Client: How does a nanobody grip a surface where opposite charges lie among prolines and other nonpolar side chains? That is the problem posed by this bacterial cupin type-2 domain-containing protein.

The target sequence is MEIRRADSRPSSKGPDEYFTGSVRIDPLIEAPDPARVRASSVTFEPGARTAWHTHPLGQTLIVTAGRGWVQEWGGPKKEIGPGDVVWIPPGVKHWHGATSTTQMTHIAIQEAFEGKAVEWLEKVSDEEYDA

The starting nanobody is QVQLVESGGGLVQSGDSLRLSCTASGRISLIYRMGWYRQAPGKRRELVADIYNNGSTFYADSVKGRFTISRDNTKDTVYLQMNSLKPEDTAVYYCNAYVIFLERDYWGKGTQVTVSS

Here is the predicted structure of the unmutated complex.
């Protein structure tokens, strides 16, 4: 059994390659083989968001604070708030982030498949974000 | 890509010390955490110790006080100083690195540590 204390785990800034705006990532669990779970708490400043991306075994988002957006490719942008749970199926191209006026924090949970849990795609433009 | 190469394993007697090293190459600036796992025959791979990119360390209870993880000033090499070795420490020791934004682990090929009575 491992107890990793909240004050011992460093935060990381989301790199401009995969994120727009200011994003803080607080890793929670990166379970070793044979477990596959990866989880982080992710905080988006207003206007900040992920690039478009997919997960080979899907992704669960659990909103813990603030208000945000989620959008599937080809679908409408949908607002999410505290306590909402989002299931994104395997291979579905999507993005998520904060609203333009409010910070948003969510837990992200995904599973590695053959050691990989994410495929990053193009960035979400201001036009796409504002649409 | 991140590549990991371990060294320092071997055969020692109970009570002896060994020092393992692991050198990372490739996109090492993306590494969030590096560390050591071990696997004895018939057992699952288990965490031994790791070190975060800010220098914070974590140890499994079974090695606390006997093992020390540290990092070279260039931050491409981590060390595991293993003191007061016991037969129960006999395992293949694997280096691991985690890259947070790719959500991906990288593994070395492992180095054998054998502790005889």
């Amino acid at each position: 059994m491992e107890i990793r204390r909240a004050d011992s785990r460093p935060s990381s800034k989301g790199p401009d390659e995969y994120f727009t705006g200011s994003v803080r990532i607080d890793p929670l669990i990166e379970a070793p083989d044979p477990a596959r779970v990866r989880a982080s708490s992710v905080t988006f400043e207003p206007g900040a968001r992920t690039a478009w991306h997919t997960h080979p075994l899907g992704q669960t988002l659990i909103v813990t604070a603030g208000r945000g957006w989620v959008q599937e490719w080809g679908g409408p942008k949908k607002e999410i708030g505290p306590g909402d749970v989002v299931w994104i199926p395997p291979g579905v191209k999507h993005w998520h982030g904060a609203t333009s006026t409010t910070q948003m924090t969510h837990i992200a949970i995904q599973e590695a498949f053959e050691g990989k849990a994410v495929e990053w795609l193009e960035k979400v433009s201001d036009e796409e974000y504002d649409a | 890509q991140v590549q990991l190469v371990e060294s320092g394993g071997g055969l020692v007697q109970s009570g002896d010390s060994l020092r393992l090293s692991c050198t990372a190459s490739g996109r090492i600036s993306l590494i969030y955490r590096m560390g050591w796992y071990r696997q004895a025959p018939g057992k699952r791979r288990e965490l031994v110790a790791d070190i975060y990119n800010n220098g914070s360390t974590f140890y499994a209870d079974s090695v606390k006080g006997r093992f020390t993880i540290s990092r070279d000033n260039t931050k491409d090499t981590v060390y595991l100083q293993m003191n007061s070795l016991k037969p129960e420490d006999t395992a293949v020791y694997y280096c691991n690195a985690y890259v947070i934004f790719l959500e991906r682990d990288y593994w070395g090929k492992g180095t054998q540590v054998t502790v005889s009575s």

Consultant: It has to match the charges while covering the nonpolar patches. Every structure and effect here comes from a prediction model, with no binding measurements behind it. Numbering runs sequentially along each chain, not by an antibody scheme. Mutations are always in the binder, and the parent is the best design so far.

Client: After Y52→K, how well does this binder bind?

Consultant: Probably far less well than before. In CDR2, Y52 hydrogen-bonds to target R4 and rests against R9 and P10. The mutant has no reliable predicted placement. Lysine presumably fails by removing the ring and bringing positive charge near those arginines. Y52 stays.

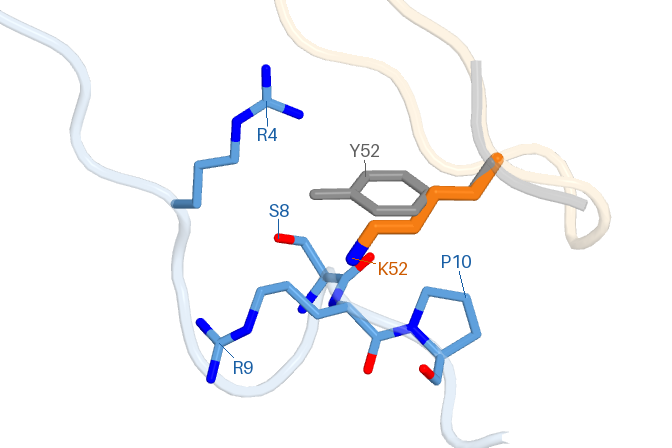
Y52→K overlaid on the parent's pose near target R4, R9 and P10, with the old side chain gray, the new one orange and target residues blue. Dashes in these pictures mark polar contacts in a single prediction; the text counts only contacts that most of the models share.

Client: Would the Y98→E mutant bind less well than the parent?

Consultant: Yes, much less well, by prediction. Y98 in CDR3 lies against target E30 and R38, and with glutamate the model cannot settle on a pose. An acid might suit R38, but it could repel E30 and offers no broad ring face. We keep Y98.

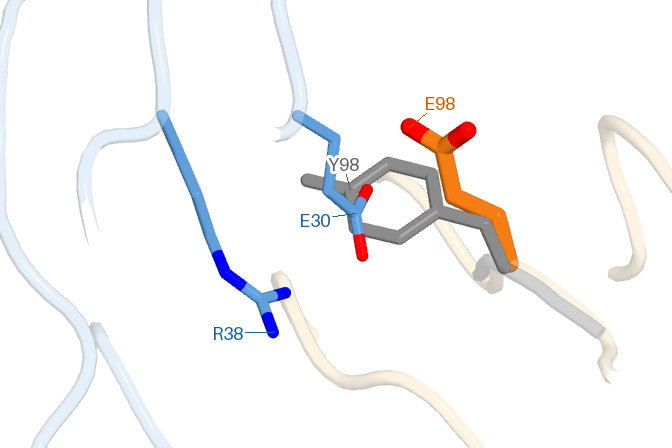
Y98→E beside target E30 and R38.

Client: Might I100→L be expected to bind more poorly?

Consultant: No, it should bind better. In CDR3, I100 touches target P27, while leucine reaches both P27 and I25. Moving the branch farther from the backbone may fit this nonpolar patch more comfortably. This mutant becomes the parent.

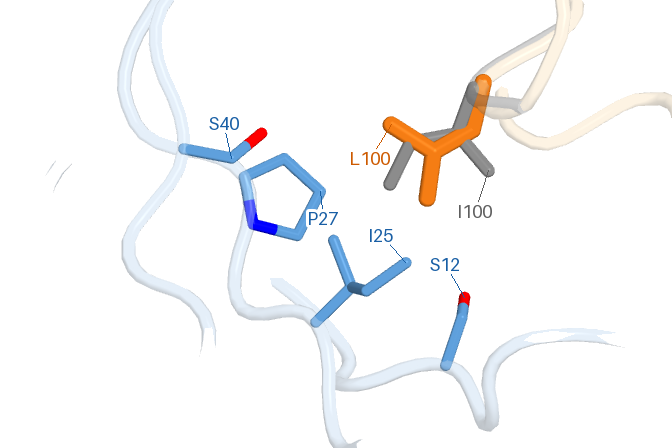
I100→L near target I25 and P27.

Client: Is binding diminished with Y52→K and R104→K together?

Consultant: Yes, the prediction is greatly diminished binding. R104 in CDR3 only grazes target G115, whereas Y52 engages R4, R9 and P10. No dependable pose emerges. Y52→K was already damaging alone, so we learn little about R104→K, and neither is kept.

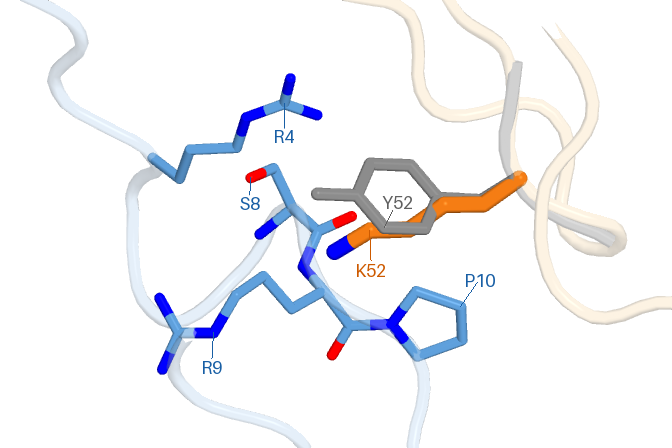
Y52→K overlaid on the parent's pose near target R4, S8, R9 and P10.

Client: Should Y32→D with Y52→D be avoided?

Consultant: Yes, predicted binding drops steeply. Y32 in CDR1 hydrogen-bonds to the backbone of target P10 and leans on P10 and P27. Y52 also touches P10. The mutant's placement is uncertain, but short aspartates plausibly cannot replace rings against proline, even with arginines nearby. The parent stands.

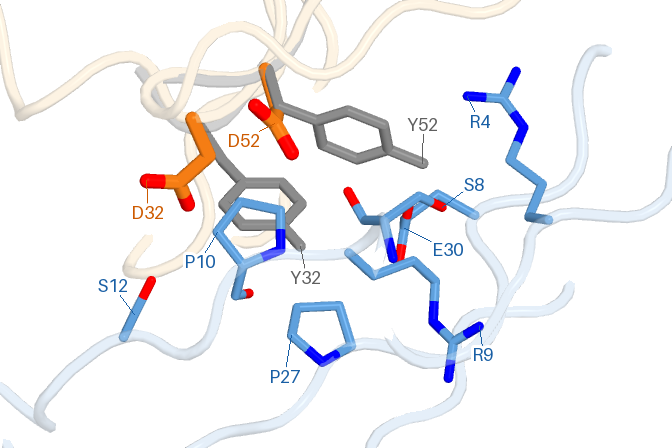
Y32→D and Y52→D overlaid on the parent's pose around target R4, R9, P10 and P27.

Client: Can I order F58→Y with E103→W without worrying about losing binding?

Consultant: No, binding likely drops. Either ring at CDR2 position 58 meets target E2 and R4. In CDR3, tryptophan gives up E103's hydrogen bond to target Q110 and its contact with A117, but reaches R38, H55 and W120.

Elsewhere, binder R104 gains contact with target G115, while R33 loses its packing against target E30, S56 its bond to target S8, and L102 its contact with target Y18. The bulky indole may shift the interface, though neither mutation is isolated. Both are dropped.

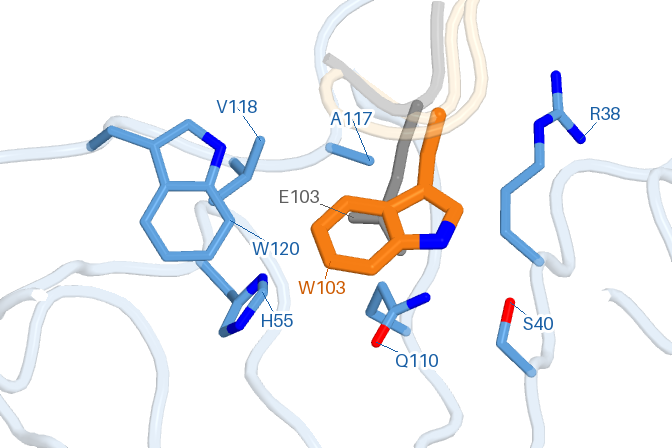
E103→W among target R38, H55, Q110, V118 and W120.

Client: How well does it bind after R33→K and S56→N?

Consultant: Probably better than before. In CDR1, lysine keeps the salt bridge to target E30, without arginine's additional packing, and still sits near the like-charged target R4. In CDR2, asparagine keeps serine's hydrogen bond to the target S8 backbone but packs less. Binder E103 also gains contact with target R38. These shifts don't clearly explain the improvement, and both mutations enter the parent.

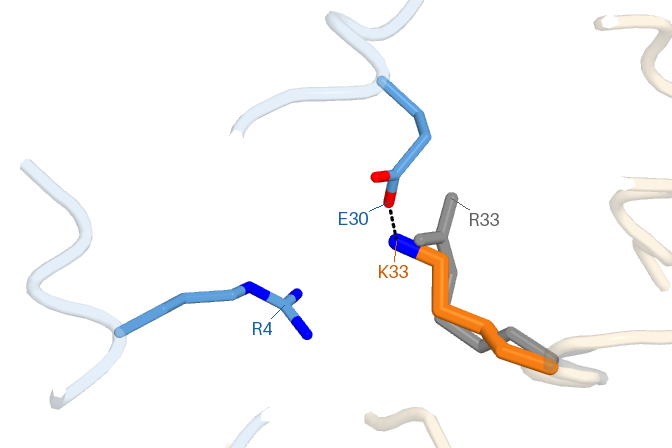
R33→K near target R4 and E30.

Client: Would F58→K with L100→S bind less well than the parent?

Consultant: Yes, far less well in the model, which finds no convincing arrangement. F58 covered target E2 and R4, and L100 covered I25 and P27. Lysine could repel R4, and serine is small and polar for a greasy patch. Either might be responsible, and neither is kept.

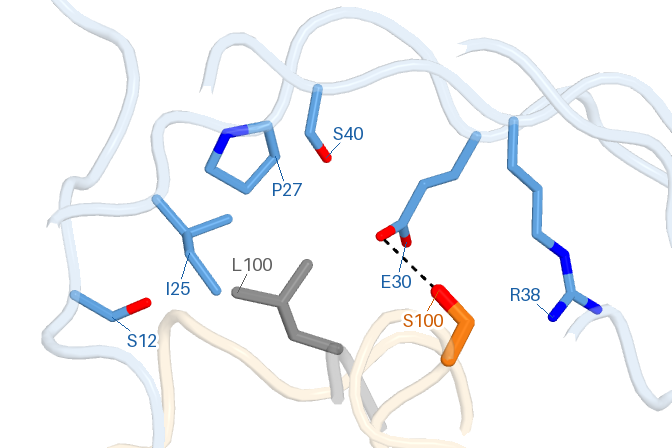
L100→S near target I25 and P27.

Client: Might R27→W be expected to bind more poorly?

Consultant: Yes, much poorer binding is expected. R27 in CDR1 forms a salt bridge with target E17, which tryptophan cannot do. The mutant has no trustworthy pose, so lost charge and awkward bulk both remain possible causes. R27 stays.

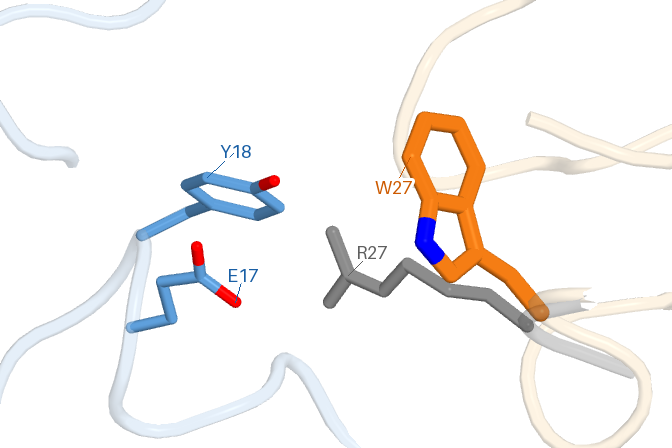
R27→W overlaid on the parent's pose beside target E17 and Y18.

Client: Is binding diminished with Y32→W, D50→N and Y98→S?

Consultant: Yes, severely, according to the prediction, and the pose is unresolved. The mutant replaces the tyrosine that bonds to target P10, neutralizes CDR2's salt bridge from D50 to target R4, and strips the ring from target E30 and R38. The blame can't be divided, and the parent is unchanged.

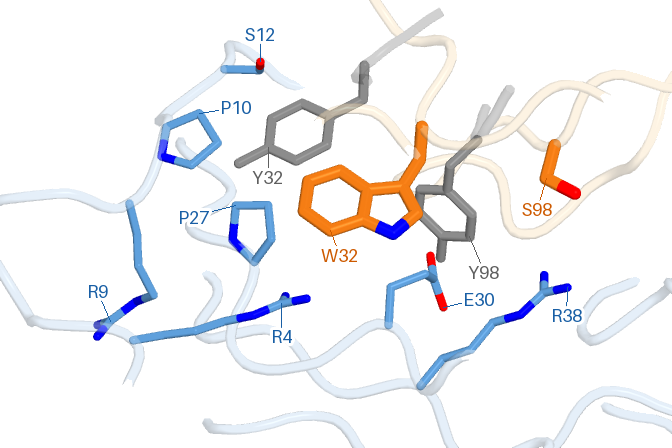
Y32→W and Y98→S near target P10, P27, E30 and R38.

Client: Should I avoid Y98→K with D105→E?

Consultant: Yes, modelled binding falls a long way. Glutamate at CDR3 position 105 preserves the salt bridge to target R38. K98 still touches target E30 but no longer R38. Binder Y32 leaves target P10 to hydrogen-bond with E30, and binder E103 loses R38.

Since glutamate at 98 also fared badly, I suspect this spot between opposite charges prefers a neutral ring, though D105→E may contribute. Neither is adopted.

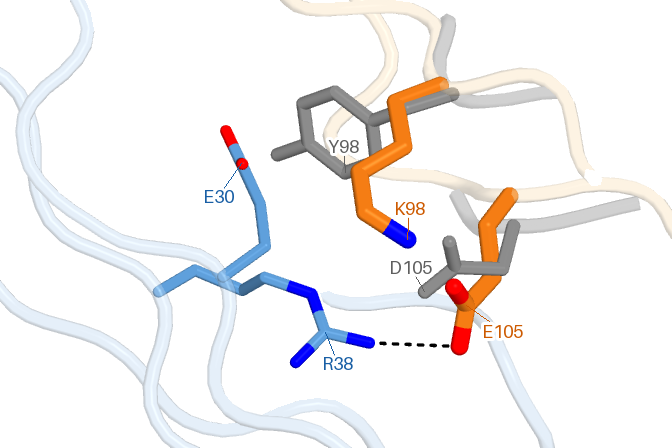
Y98→K and D105→E beside target E30 and R38.

Client: Can I order S29→D, L30→Y and V99→D without risking binding?

Consultant: Yes, binding should improve. None of the original residues makes steady contact with the target, nor does either new aspartate. Y30 in CDR1, however, settles against target P15 and Y18 and hydrogen-bonds to E17. Meanwhile, binder L100 loses target I25, and binder F101 loses S12 and K13.

The tyrosine is the likeliest source of the gain, but the aspartates could act through loop shape or overall charge. All three join the parent.

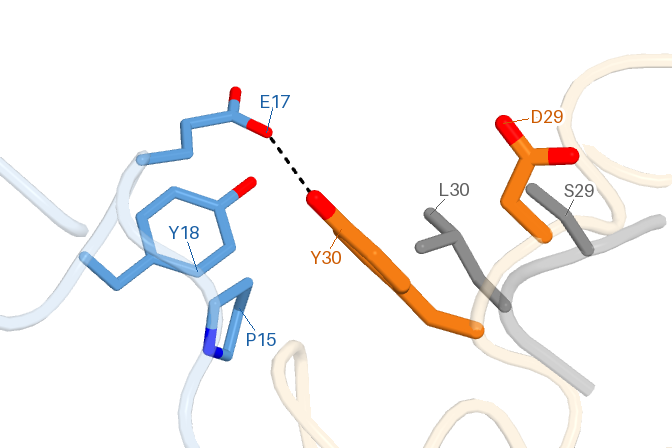
L30→Y and S29→D near target P15, E17 and Y18.

Client: After R27→G, Y30→H and N56→D, how well does it bind?

Consultant: Probably less well. Glycine loses the salt bridge to target E17. Histidine still hydrogen-bonds to E17 but no longer covers P15 and Y18. D56 merely brushes target S8, without asparagine's bond to its backbone. Each loss could contribute, so the parent stays.

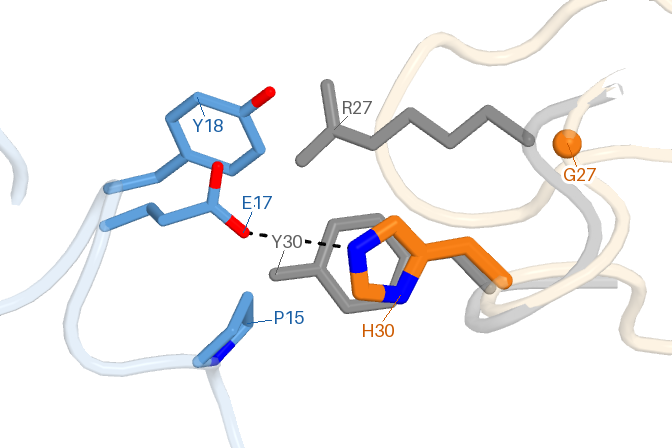
Y30→H and R27→G near target P15, E17 and Y18.

Client: Would E103→Q bind less well than the parent?

Consultant: No, about as well, by prediction. Glutamine keeps the hydrogen bond to target Q110 and the contact with A117, losing the one with R38. That suggests size and hydrogen bonding matter more here than charge. With no clear gain, E103 remains.

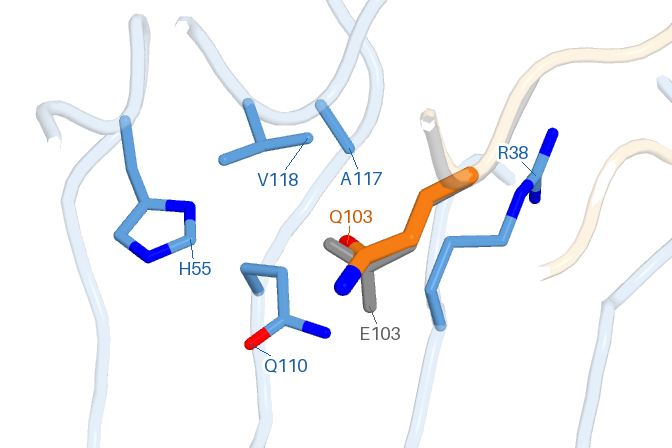
E103→Q near target R38, Q110 and A117.

Client: Might L100→I, L102→I and E103→W together bind more poorly?

Consultant: Yes, poorer binding is expected. In CDR3, I100 touches target I25 as well as P27, so that reach isn't unique to leucine. I102 sits against target Y18 and V118, which leucine only skimmed, and binder F101 regains S12 and K13. W103 adds target H55 and V118 but loses the hydrogen bond to Q110, and framework Y37 loses target P32.

Both mutants carrying W103 fare worse, which casts suspicion on it without isolating it. Wider contact need not mean a better fit, and none of these is kept.

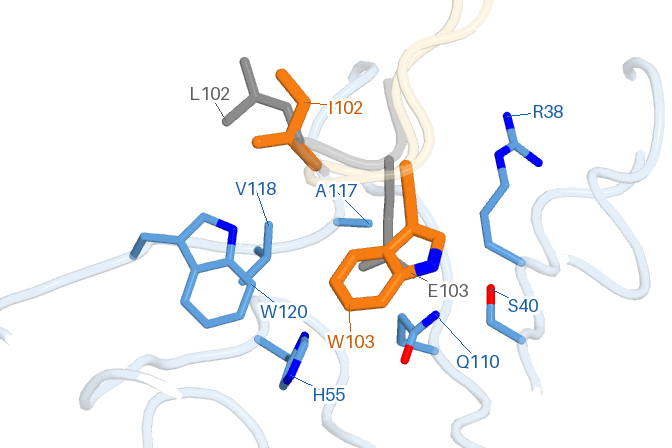
E103→W and L102→I among target R38, H55, Q110, A117 and V118.

Client: Is binding diminished with N56→Y, Y98→F and F101→V?

Consultant: Yes, it is predicted to be weaker. Y56 touches target S8 without the backbone hydrogen bond, while F98 keeps tyrosine's contacts with target E30 and R38. In CDR3, V101 retains target P15, Y18 and the backbone bond to W120, and now nestles against W120 but misses I25. Binder L100 picks up I25, and binder Y30 loses target Y18. The smaller side chain at 101 or the lost bond at 56 could explain it. The parent is retained.

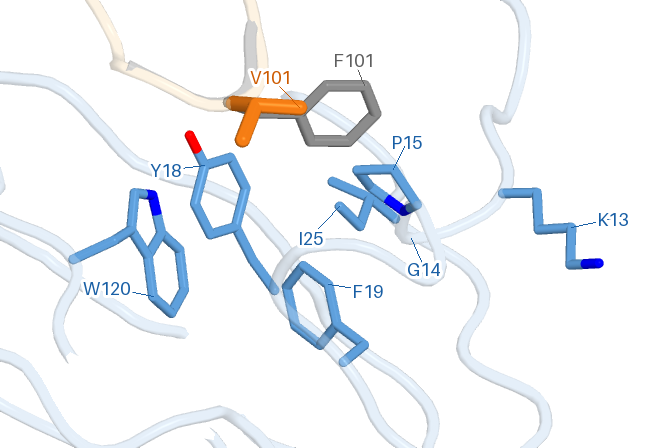
F101→V among target P15, Y18, I25 and W120.

Client: Which design comes out best overall?

Consultant: The one carrying S29→D, L30→Y, R33→K, S56→N, V99→D and I100→L. It is predicted to bind far better than the starting nanobody, with a confidently modelled interface.

Its sequence is QVQLVESGGGLVQSGDSLRLSCTASGRIDYIYKMGWYRQAPGKRRELVADIYNNGNTFYADSVKGRFTISRDNTKDTVYLQMNSLKPEDTAVYYCNAYDLFLERDYWGKGTQVTVSS

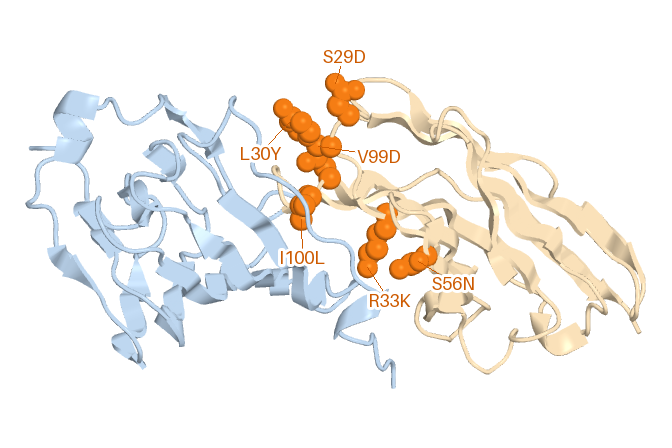
The final complex, with the target pale blue, the binder pale orange and side chains that differ from the start as orange spheres.

Client: So what does this target want from a binder?

Consultant: The predictions favor rings over its prolines and charged side chains: binder Y32 and Y52 around target P10, Y30 and F101 against P15 and Y18, F58 over E2 and R4, and Y98 across E30 and R38. Leucine at 100 suits target P27.

They also favor matched charges, with binder R27, K33, D50 and D105 facing target E17, E30, R4 and R38 respectively. Binder N56 bonds to the target S8 backbone, and either glutamate or glutamine at 103 serves target Q110.

The clearest things to avoid, each tested alone, are lysine at 52, glutamate at 98 and tryptophan at 27. With less certainty, the predictions also argue against other charged replacements for the rings, smaller side chains at 100 and 101, and tryptophan at 103.